A nanobody against a bacterial cupin domain-containing protein

An aspartate, set in a loop just beyond a helix, was the most distinctive residue of the site examined on this bacterial cupin domain-containing protein. The binder was a 113-residue nanobody. All structures and outcomes were computed rather than measured, with the effect of each mutation inferred from a prediction of the interface.

Target sequence: MKSAGKSQFQAAELDAVVAKAKAQSDGYAAEILRSELLSVGLYTLPAGGLDDQTPHDEDEVYYTVRGRSMFAVDGREHTVRPGTLLFVPARAEHRFHDIEDELVLIVFWAPPEGTGAATGNQ

Starting nanobody: QVQLQESGGGLVQAGGSLRLSCAASGNTDLTIRMGWYRQAPGKEREFVAAIYINGVANYADSVKGRFTISRDNAKNTVYLQMNSLKPEDTAVYYCASRRGRYWGQGTQVTVSS

In silico complex, binder last:
């Protein structure tokens, strides 16, 4: 059994991760890749869907693989499309909205998701 | 905090139907996205269907066309209508919110041949 938090080389194929996440976890996976200092996950939102996440204690980067929407953070609006990178500092309120095409997002957390821990939600 | 209580499970013949209910109580801000998962003995838990408060729904490929998720926002209750049931649908069905951050205790569905 692989030790959690032990740094080892890891690889993943996004199409396989997406297929598994849609079959098992409603298009979300908190941990595609993980080390002691960061973790990488998958977050999807369907067209017309709602983003019900709450602030959390990790810095985040979203990388947009597919989809179109708007993104609100700290009172500002940004357009989201394939290739958009978004940095969200810990505890910032943020929300994807007006989701026109299904979003498929890779999410990076530092420290790893859930280990900043004050609110526990993602 | 949100509490999720499933009901409606039971034993049914293949080809039959069941309707599951999930009543949510407590912090209803945590019920914007509600869904159903299932777990058969010896298998990983799998996604079945989810529905947002605005009515947008999505389904696992294995249940599309046979299962329908709906919700009554006034009662904060989500329903899963399961038609054309097959033995492979046998599982404990769990209501969840926030993509599995909060879970009910589960209700058994058994589909006999």
């Amino acid at each position: 059994m692989k030790s959690a938090g032990k740094s080892q080389f890891q690889a993943a194929e996004l199409d396989a991760v997406v297929a598994k996440a849609k079959a098992q976890s409603d298009g979300y996976a908190a941990e595609i890749l993980r080390s002691e200092l960061l973790s990488v996950g998958l977050y999807t939102l369907p067209a017309g869907g709602l983003d019900d996440q709450t602030p959390h204690d990790e810095d985040e980067v979203y990388y947009t693989v597919r989809g179109r929407s708007m993104f609100a953070v700290d009172g500002r609006e940004h357009t989201v499309r394939p290739g958009t990178l978004l940095f969200v500092p810990a505890r910032a309120e943020h929300r994807f909205h007006d989701i026109e095409d299904e979003l498929v997002l890779i999410v990076f957390w530092a420290p790893p998701e859930g280990t900043g821990a004050a609110t526990g939600n993602q | 905090q949100v509490q999720l209580q499933e009901s409606g499970g039971g034993l049914v013949q293949a080809g039959g139907s069941l309707r599951l209910s999930c009543a949510a109580s407590g912090n209803t801000d945590l019920t914007i996205r509600m869904g159903w998962y299932r777990q058969a003995p010896g298998k990983e838990r799998e996604f079945v269907a989810a529905i947002y408060i605005n009515g947008v729904a999505n389904y696992a490929d294995s249940v599309k066309g046979r299962f329908t998720i709906s919700r009554d926002n006034a009662k904060n209750t989500v329903y899963l209508q399961m038609n054309s049931l097959k033995p492979e649908d046998t599982a404990v069905y769990y209501c969840a919110s926030r993509r599995g951050r909060y879970w009910g205790q589960g209700t058994q569905v058994t589909v006999s041949s």

Numbering ran sequentially along each chain, without an antibody scheme. In the starting model, that aspartate, target D26, formed a salt bridge with binder R33 and a hydrogen bond with binder N58. Binder R99 hydrogen-bonded to the backbone of target D26 and T44. Nanobody framework residues Y37, E44 and F47 met target residues 23–26, while CDR2 covered the target's P46–L50 loop and binder I32 and R98 reached target D52. Each mutant was built from, and compared with, the best design so far, called the incumbent. All mutations were in the nanobody.

(1) L30D in CDR1, together with A57T in CDR2, was predicted to bind more tightly. Neither position held a steady contact with the target before or after, and binder R98 lost its salt bridge to target D52, so the contacts did not explain the gain. Both mutations made the nanobody more polar, but their contributions could not be separated. The double mutant became the incumbent.

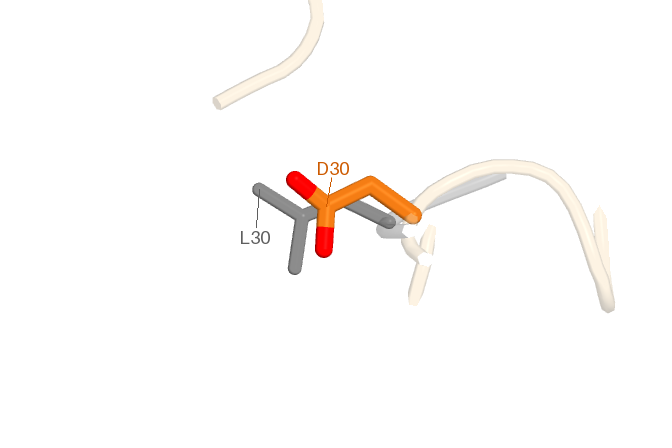
Close-up of L30D, with the old side chain gray and the new one orange; target residues, blue in these views, are too distant to be drawn here. The close-ups each come from a single predicted structure, whose polar contacts are dashed; the discussion ignores those that don't recur across predictions.

(2) With Y52F and V56M, both in CDR2, the modelled interface deteriorated sharply. F52 lay against target P46, G49 and L50, as the tyrosine had. The longer M56 kept the valine's contact with target G48 and also reached P46, while binder F47 lost its packing against target Q24. Added bulk on one side may have shifted the fit on the other, though this pair alone could not show which mutation was responsible. It was discarded.

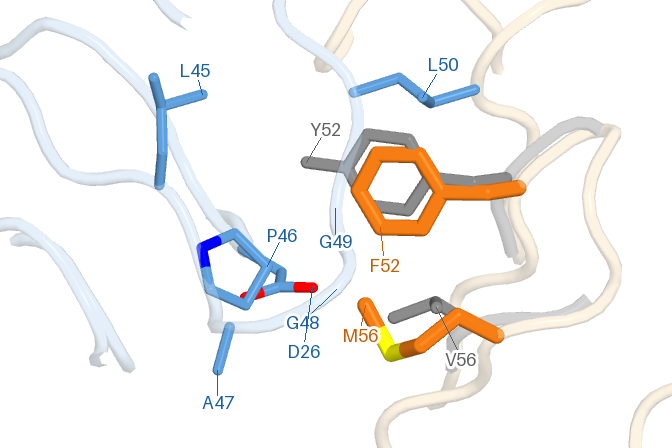
Y52F and V56M, shown with target D26 and the L45–L50 segment.

(3) V56S was predicted to bind far more weakly. The valine had rested against target G48, and with serine the model could no longer place the nanobody reliably. Glycine leaves its backbone open to close approach, and a small polar side chain probably covered that surface poorly. V56 was retained.

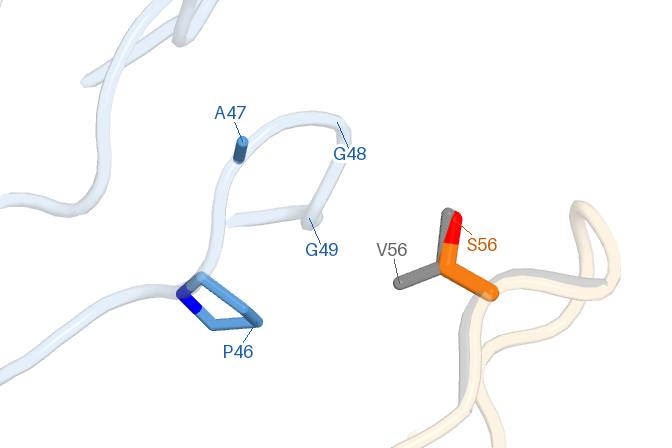
V56S, overlaid on the earlier design's pose, beside target P46, A47, G48 and G49.

(4) I53A, in CDR2, left predicted binding essentially unchanged. Isoleucine and alanine each only grazed target L50, although elsewhere binder R99 lost contact with target Y43. Position 53 appeared to lie at the rim of the interface, where the larger hydrophobic side chain added little. The incumbent stood.

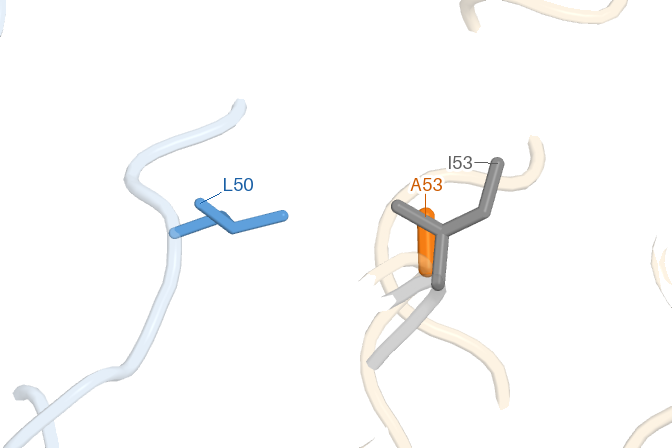
I53A next to target L50.

(5) Y52R was predicted to destabilize the complex severely. The tyrosine ring had covered target P46, G49 and L50, whereas the arginine mutant had no well-defined binding mode. A flexible, charged side chain was presumably a poor substitute for a flat ring on this nonpolar patch, and the mutation was dropped.

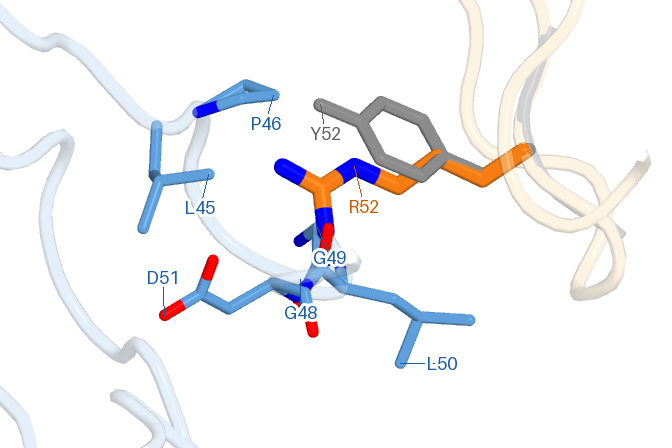
Y52R, superimposed on the earlier design's pose, with target P46, G49, L50 and D51.

(6) The combination of A50R in CDR2 and R99Q in CDR3 was predicted to bind much worse. Where A50 had only brushed target D26, R50 lay against it, formed a salt bridge and hydrogen-bonded to its backbone. Binder R33 also gained a salt bridge to target D52. However, R99 had contacted target Y28 and Y43 and bonded to the T44 backbone, while Q99 merely skimmed D26, A29 and Y43. Binder N58 lost its hydrogen bond to target D26, and binder F47 its packing against Q24. The new charge pairs apparently did not repay these losses, and neither mutation was kept.

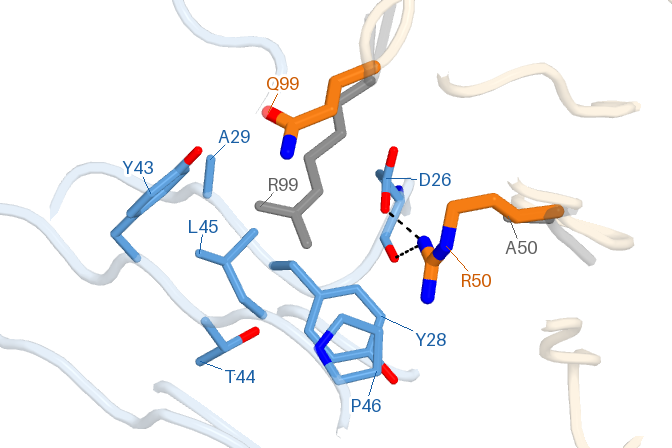
A50R and R99Q among target D26, Y28, A29, Y43 and T44.

(7) With Y52F alone, the modelled interface improved. The ring still covered target P46, G49 and L50, suggesting that the hydroxyl was dispensable and that a wholly nonpolar ring suited the patch better. Elsewhere, binder R99 gained a hydrogen bond to target T44 and lost contact with Y43, while binder R33 lost its packing against target D26 but kept the salt bridge. This result pointed to V56M as the harmful change in mutant 2. Y52F joined L30D and A57T in the incumbent.

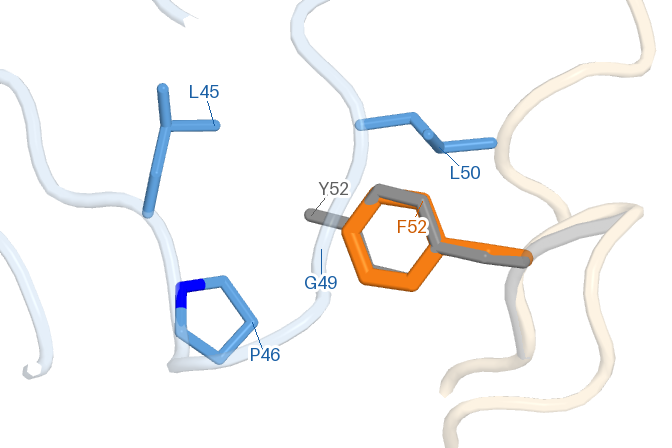
Y52F with target L45, P46, G49 and L50.

(8) For R99T, predicted binding was much weaker. The arginine had lain against target Y28 and hydrogen-bonded to the D26 backbone and to both the backbone and side chain of T44. Threonine still touched Y28 and D26 and hydrogen-bonded to the latter, and binder R98 gained packing against target D52, but the link to T44 was gone. The shorter side chain seemed unable to span the target's loop and strand, so R99 stayed.

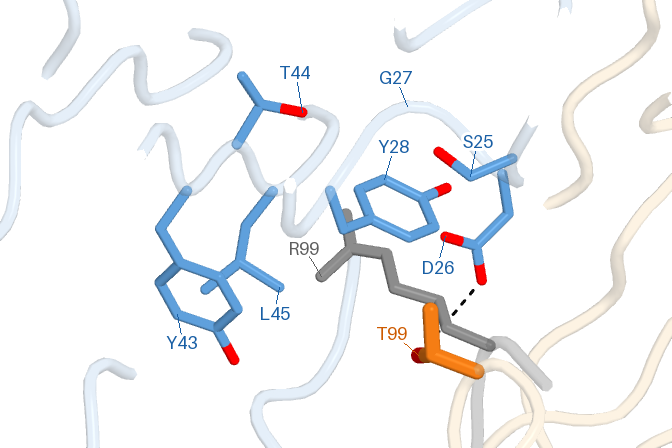
R99T near target D26, Y28, Y43 and T44.

(9) I32V in CDR1, combined with V56Y, was predicted to destabilize the complex greatly. I32 had contacted target L50 and D52, and V56 had contacted G48, but the mutant's placement was too uncertain to assign new contacts. A bulky ring at 56 might have crowded the loop, which would agree with the methionine result, although the shortening at 32 could also have contributed. The pair was rejected.

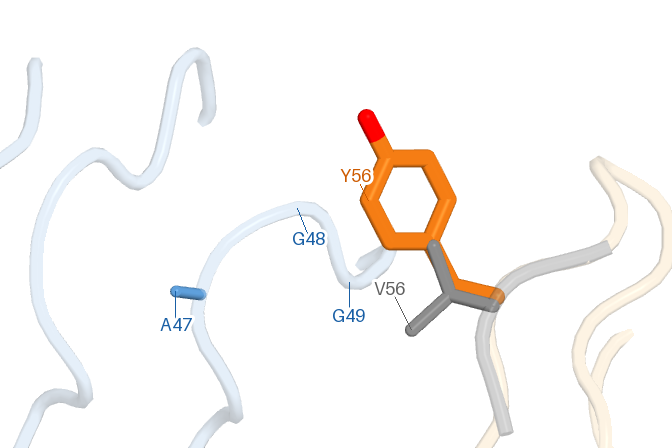
V56Y beside target A47, G48 and G49.

(10) R33S in CDR1 and R99D together were predicted to bind far worse. They removed the R33 salt bridge to target D26 and the R99 side chain that had reached Y28 and T44, and no dependable model of the complex emerged. Replacing both positive charges, one with a negative charge, probably clashed with the acidic character of target D26 and D52. The incumbent was unchanged.

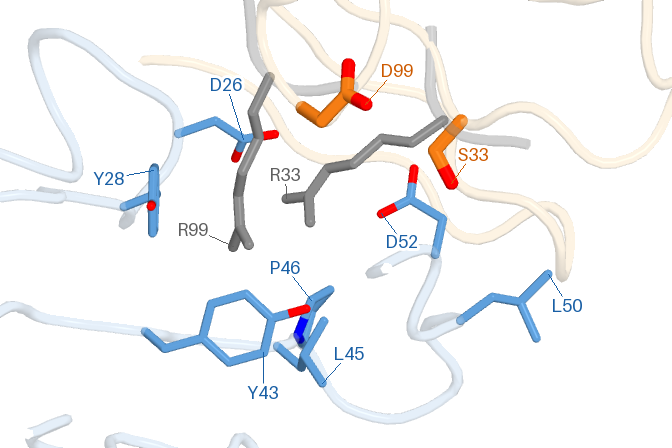
R33S and R99D, laid onto the earlier design's pose, with target D26, Y28, Y43 and D52.

(11) The modelled interface deteriorated markedly with I32Q and the CDR3 mutation R98L. Q32 made only glancing contact with target D52, giving up the isoleucine's packing against it and L50. L98 lay against D52 but lacked the arginine's hydrogen bond to that residue's backbone. Binder R99 also regained contact with target Y43 while losing its bond to the T44 side chain. Both mutations plausibly mismatched their surroundings, one putting a polar group near a leucine and the other a hydrocarbon beside an aspartate. Neither was adopted.

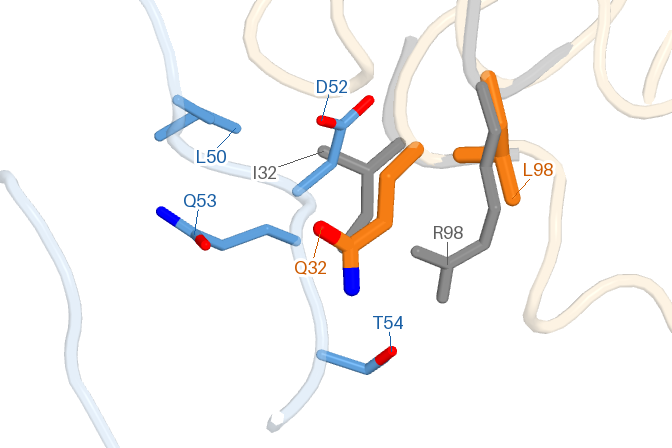
I32Q and R98L with target L50, D52, Q53 and T54.

(12) R99P was predicted to bind much more weakly and was set aside. Proline preserved the contact with target Y28 but none of the hydrogen bonds to D26 or T44. It has no hydrogen-bond donor and restricts the backbone, and as with threonine, touching Y28 appeared insufficient without reaching T44.

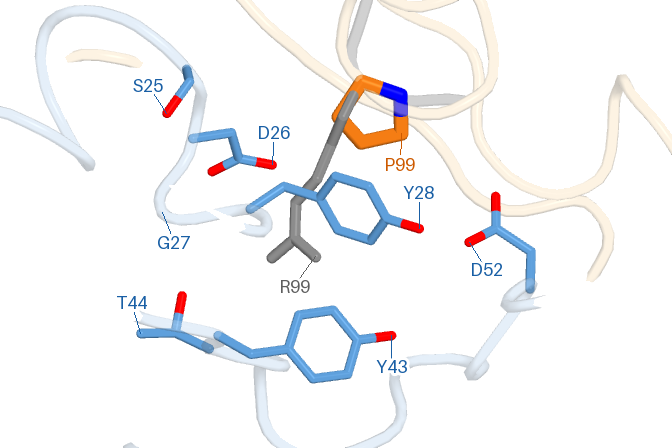
R99P close to target D26, Y28 and T44.

(13) R33K was predicted to destabilize the complex substantially. Lysine kept the salt bridge to target D26, yet binder R99 lost its hydrogen bonds to D26 and T44 and regained contact with Y43. Positive charge alone thus seemed inadequate at position 33. The broad, planar guanidinium group of arginine may have helped hold the arrangement in which R99 reached its partners. R33 remained.

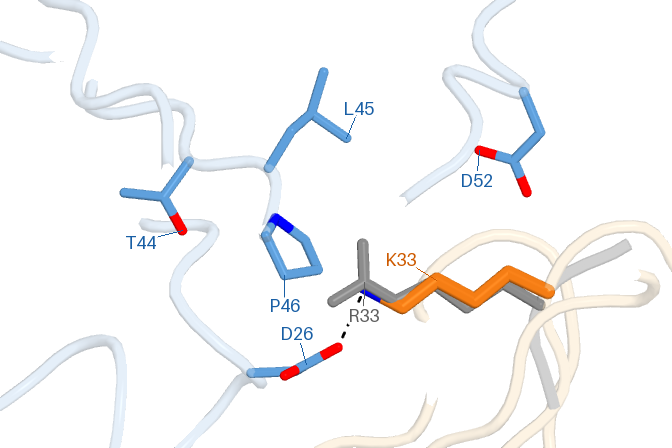
R33K with target D26, T44, P46 and D52.

(14) A50L with F52N, both in CDR2, gave far worse predicted binding. A50 had lightly touched target D26 and F52 had covered P46, G49 and L50, but the mutant did not settle into a credible pose. Losing the ring was a likely cause, as with Y52R, though leucine might also have crowded D26. The pair was not carried forward.

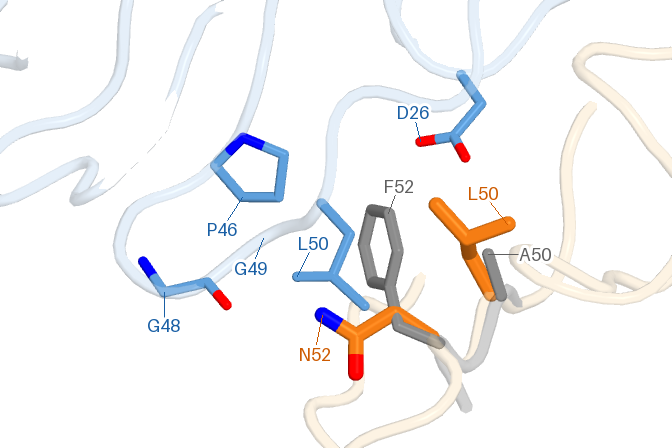
A50L and F52N, overlaid on the earlier design's pose, near target D26, P46, G49 and L50.

(15) With R33Y and R98V, the nanobody was predicted to bind far more weakly. The arginines had supplied the salt bridge to target D26 and the hydrogen bond to the D52 backbone, and the model gave no trustworthy contacts for their replacements. Uncharged side chains probably complemented this acidic region poorly, but the loss could not be divided between them. Both arginines were kept.

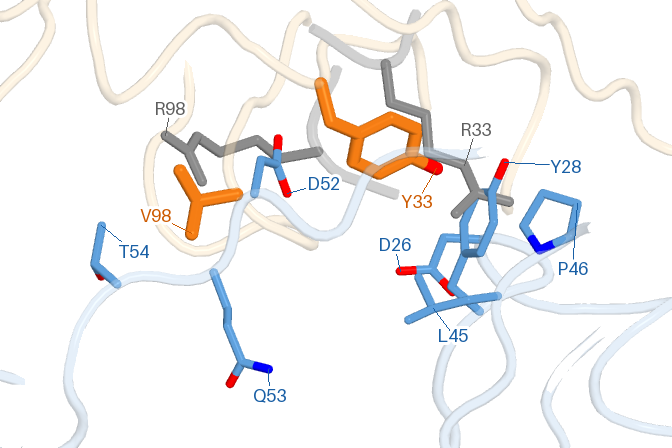
R33Y and R98V with target D26, Y28, D52 and Q53.

(16) I32V, paired with N54R in CDR2, was predicted to bind much worse and was discarded. Both original residues had lain against target L50, with I32 also touching D52 and N54 hydrogen-bonding to the G48 backbone. The mutant's position on the target was unresolved. Arginine may have been too long to reproduce the asparagine's close-range bond, but I32V, shared with mutant 9, was never tested alone.

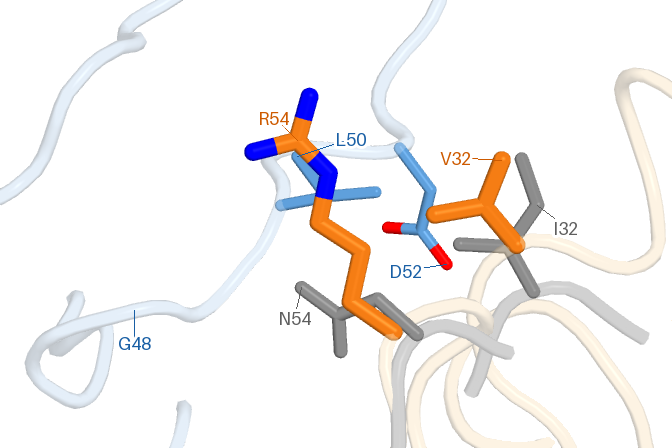
I32V and N54R beside target G48, L50 and D52.

(17) R33S alone was predicted to bind worse, though less drastically than R33K or mutant 10. Serine gave up the salt bridge to target D26 and hydrogen-bonded to D52. Binder R99 formed a salt bridge with D26 in its place, losing its Y28 contact and its bond to the T44 side chain. This partial compensation may explain the milder loss, and it was unavailable in mutant 10, where residue 99 was aspartate. The incumbent was retained.

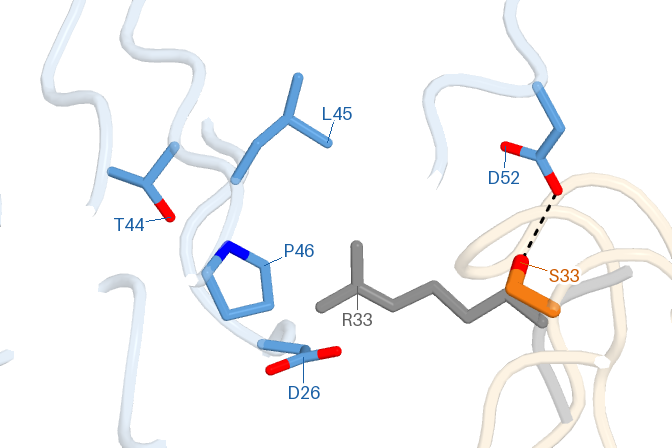
R33S with target D26, T44, P46 and D52.

The best design overall was mutant 7, carrying L30D, Y52F and A57T. It was predicted to bind far better than the starting nanobody, and its interface was modelled with confidence.

Final nanobody: QVQLQESGGGLVQAGGSLRLSCAASGNTDDTIRMGWYRQAPGKEREFVAAIFINGVTNYADSVKGRFTISRDNAKNTVYLQMNSLKPEDTAVYYCASRRGRYWGQGTQVTVSS

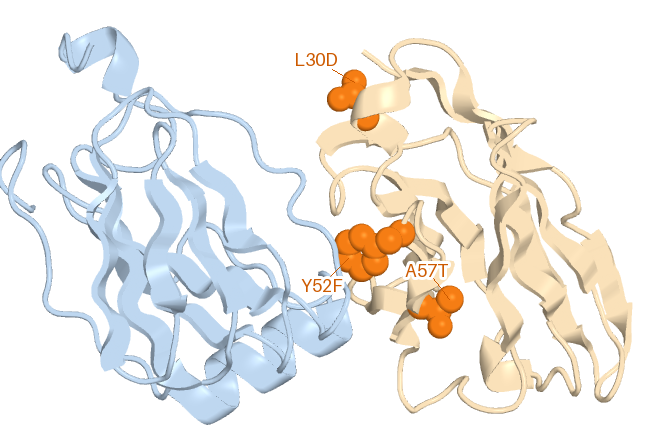
The whole final complex, with the target pale blue, the nanobody pale orange and the side chains that differ from the start as orange spheres.

For this target, the predictions favored arginine at binder position 33, paired with target D26, and at 99, lying against target Y28 and hydrogen-bonding to D26 and T44. On the target's P46–L50 loop they favored a nonpolar aromatic ring at binder 52, with phenylalanine ahead of tyrosine, and a compact hydrophobic valine at 56. Binder I32 against target L50, N54 bonded to the G48 backbone and R98 bonded to the D52 backbone were also worth keeping, although each was changed only in double mutants. Binder Y37, E44, F47 and N58 engaged target residues 23–26 but were never varied. Binder position 53 tolerated alanine, and the polar pair D30 and T57 helped without steady target contact.

The predictions disfavored replacing R33 or R99, even with lysine at 33, as well as losing the ring at 52 and moving to a smaller polar or a larger side chain at 56. Additional salt bridges were not favored when they came at the expense of the existing hydrogen bonds and close packing.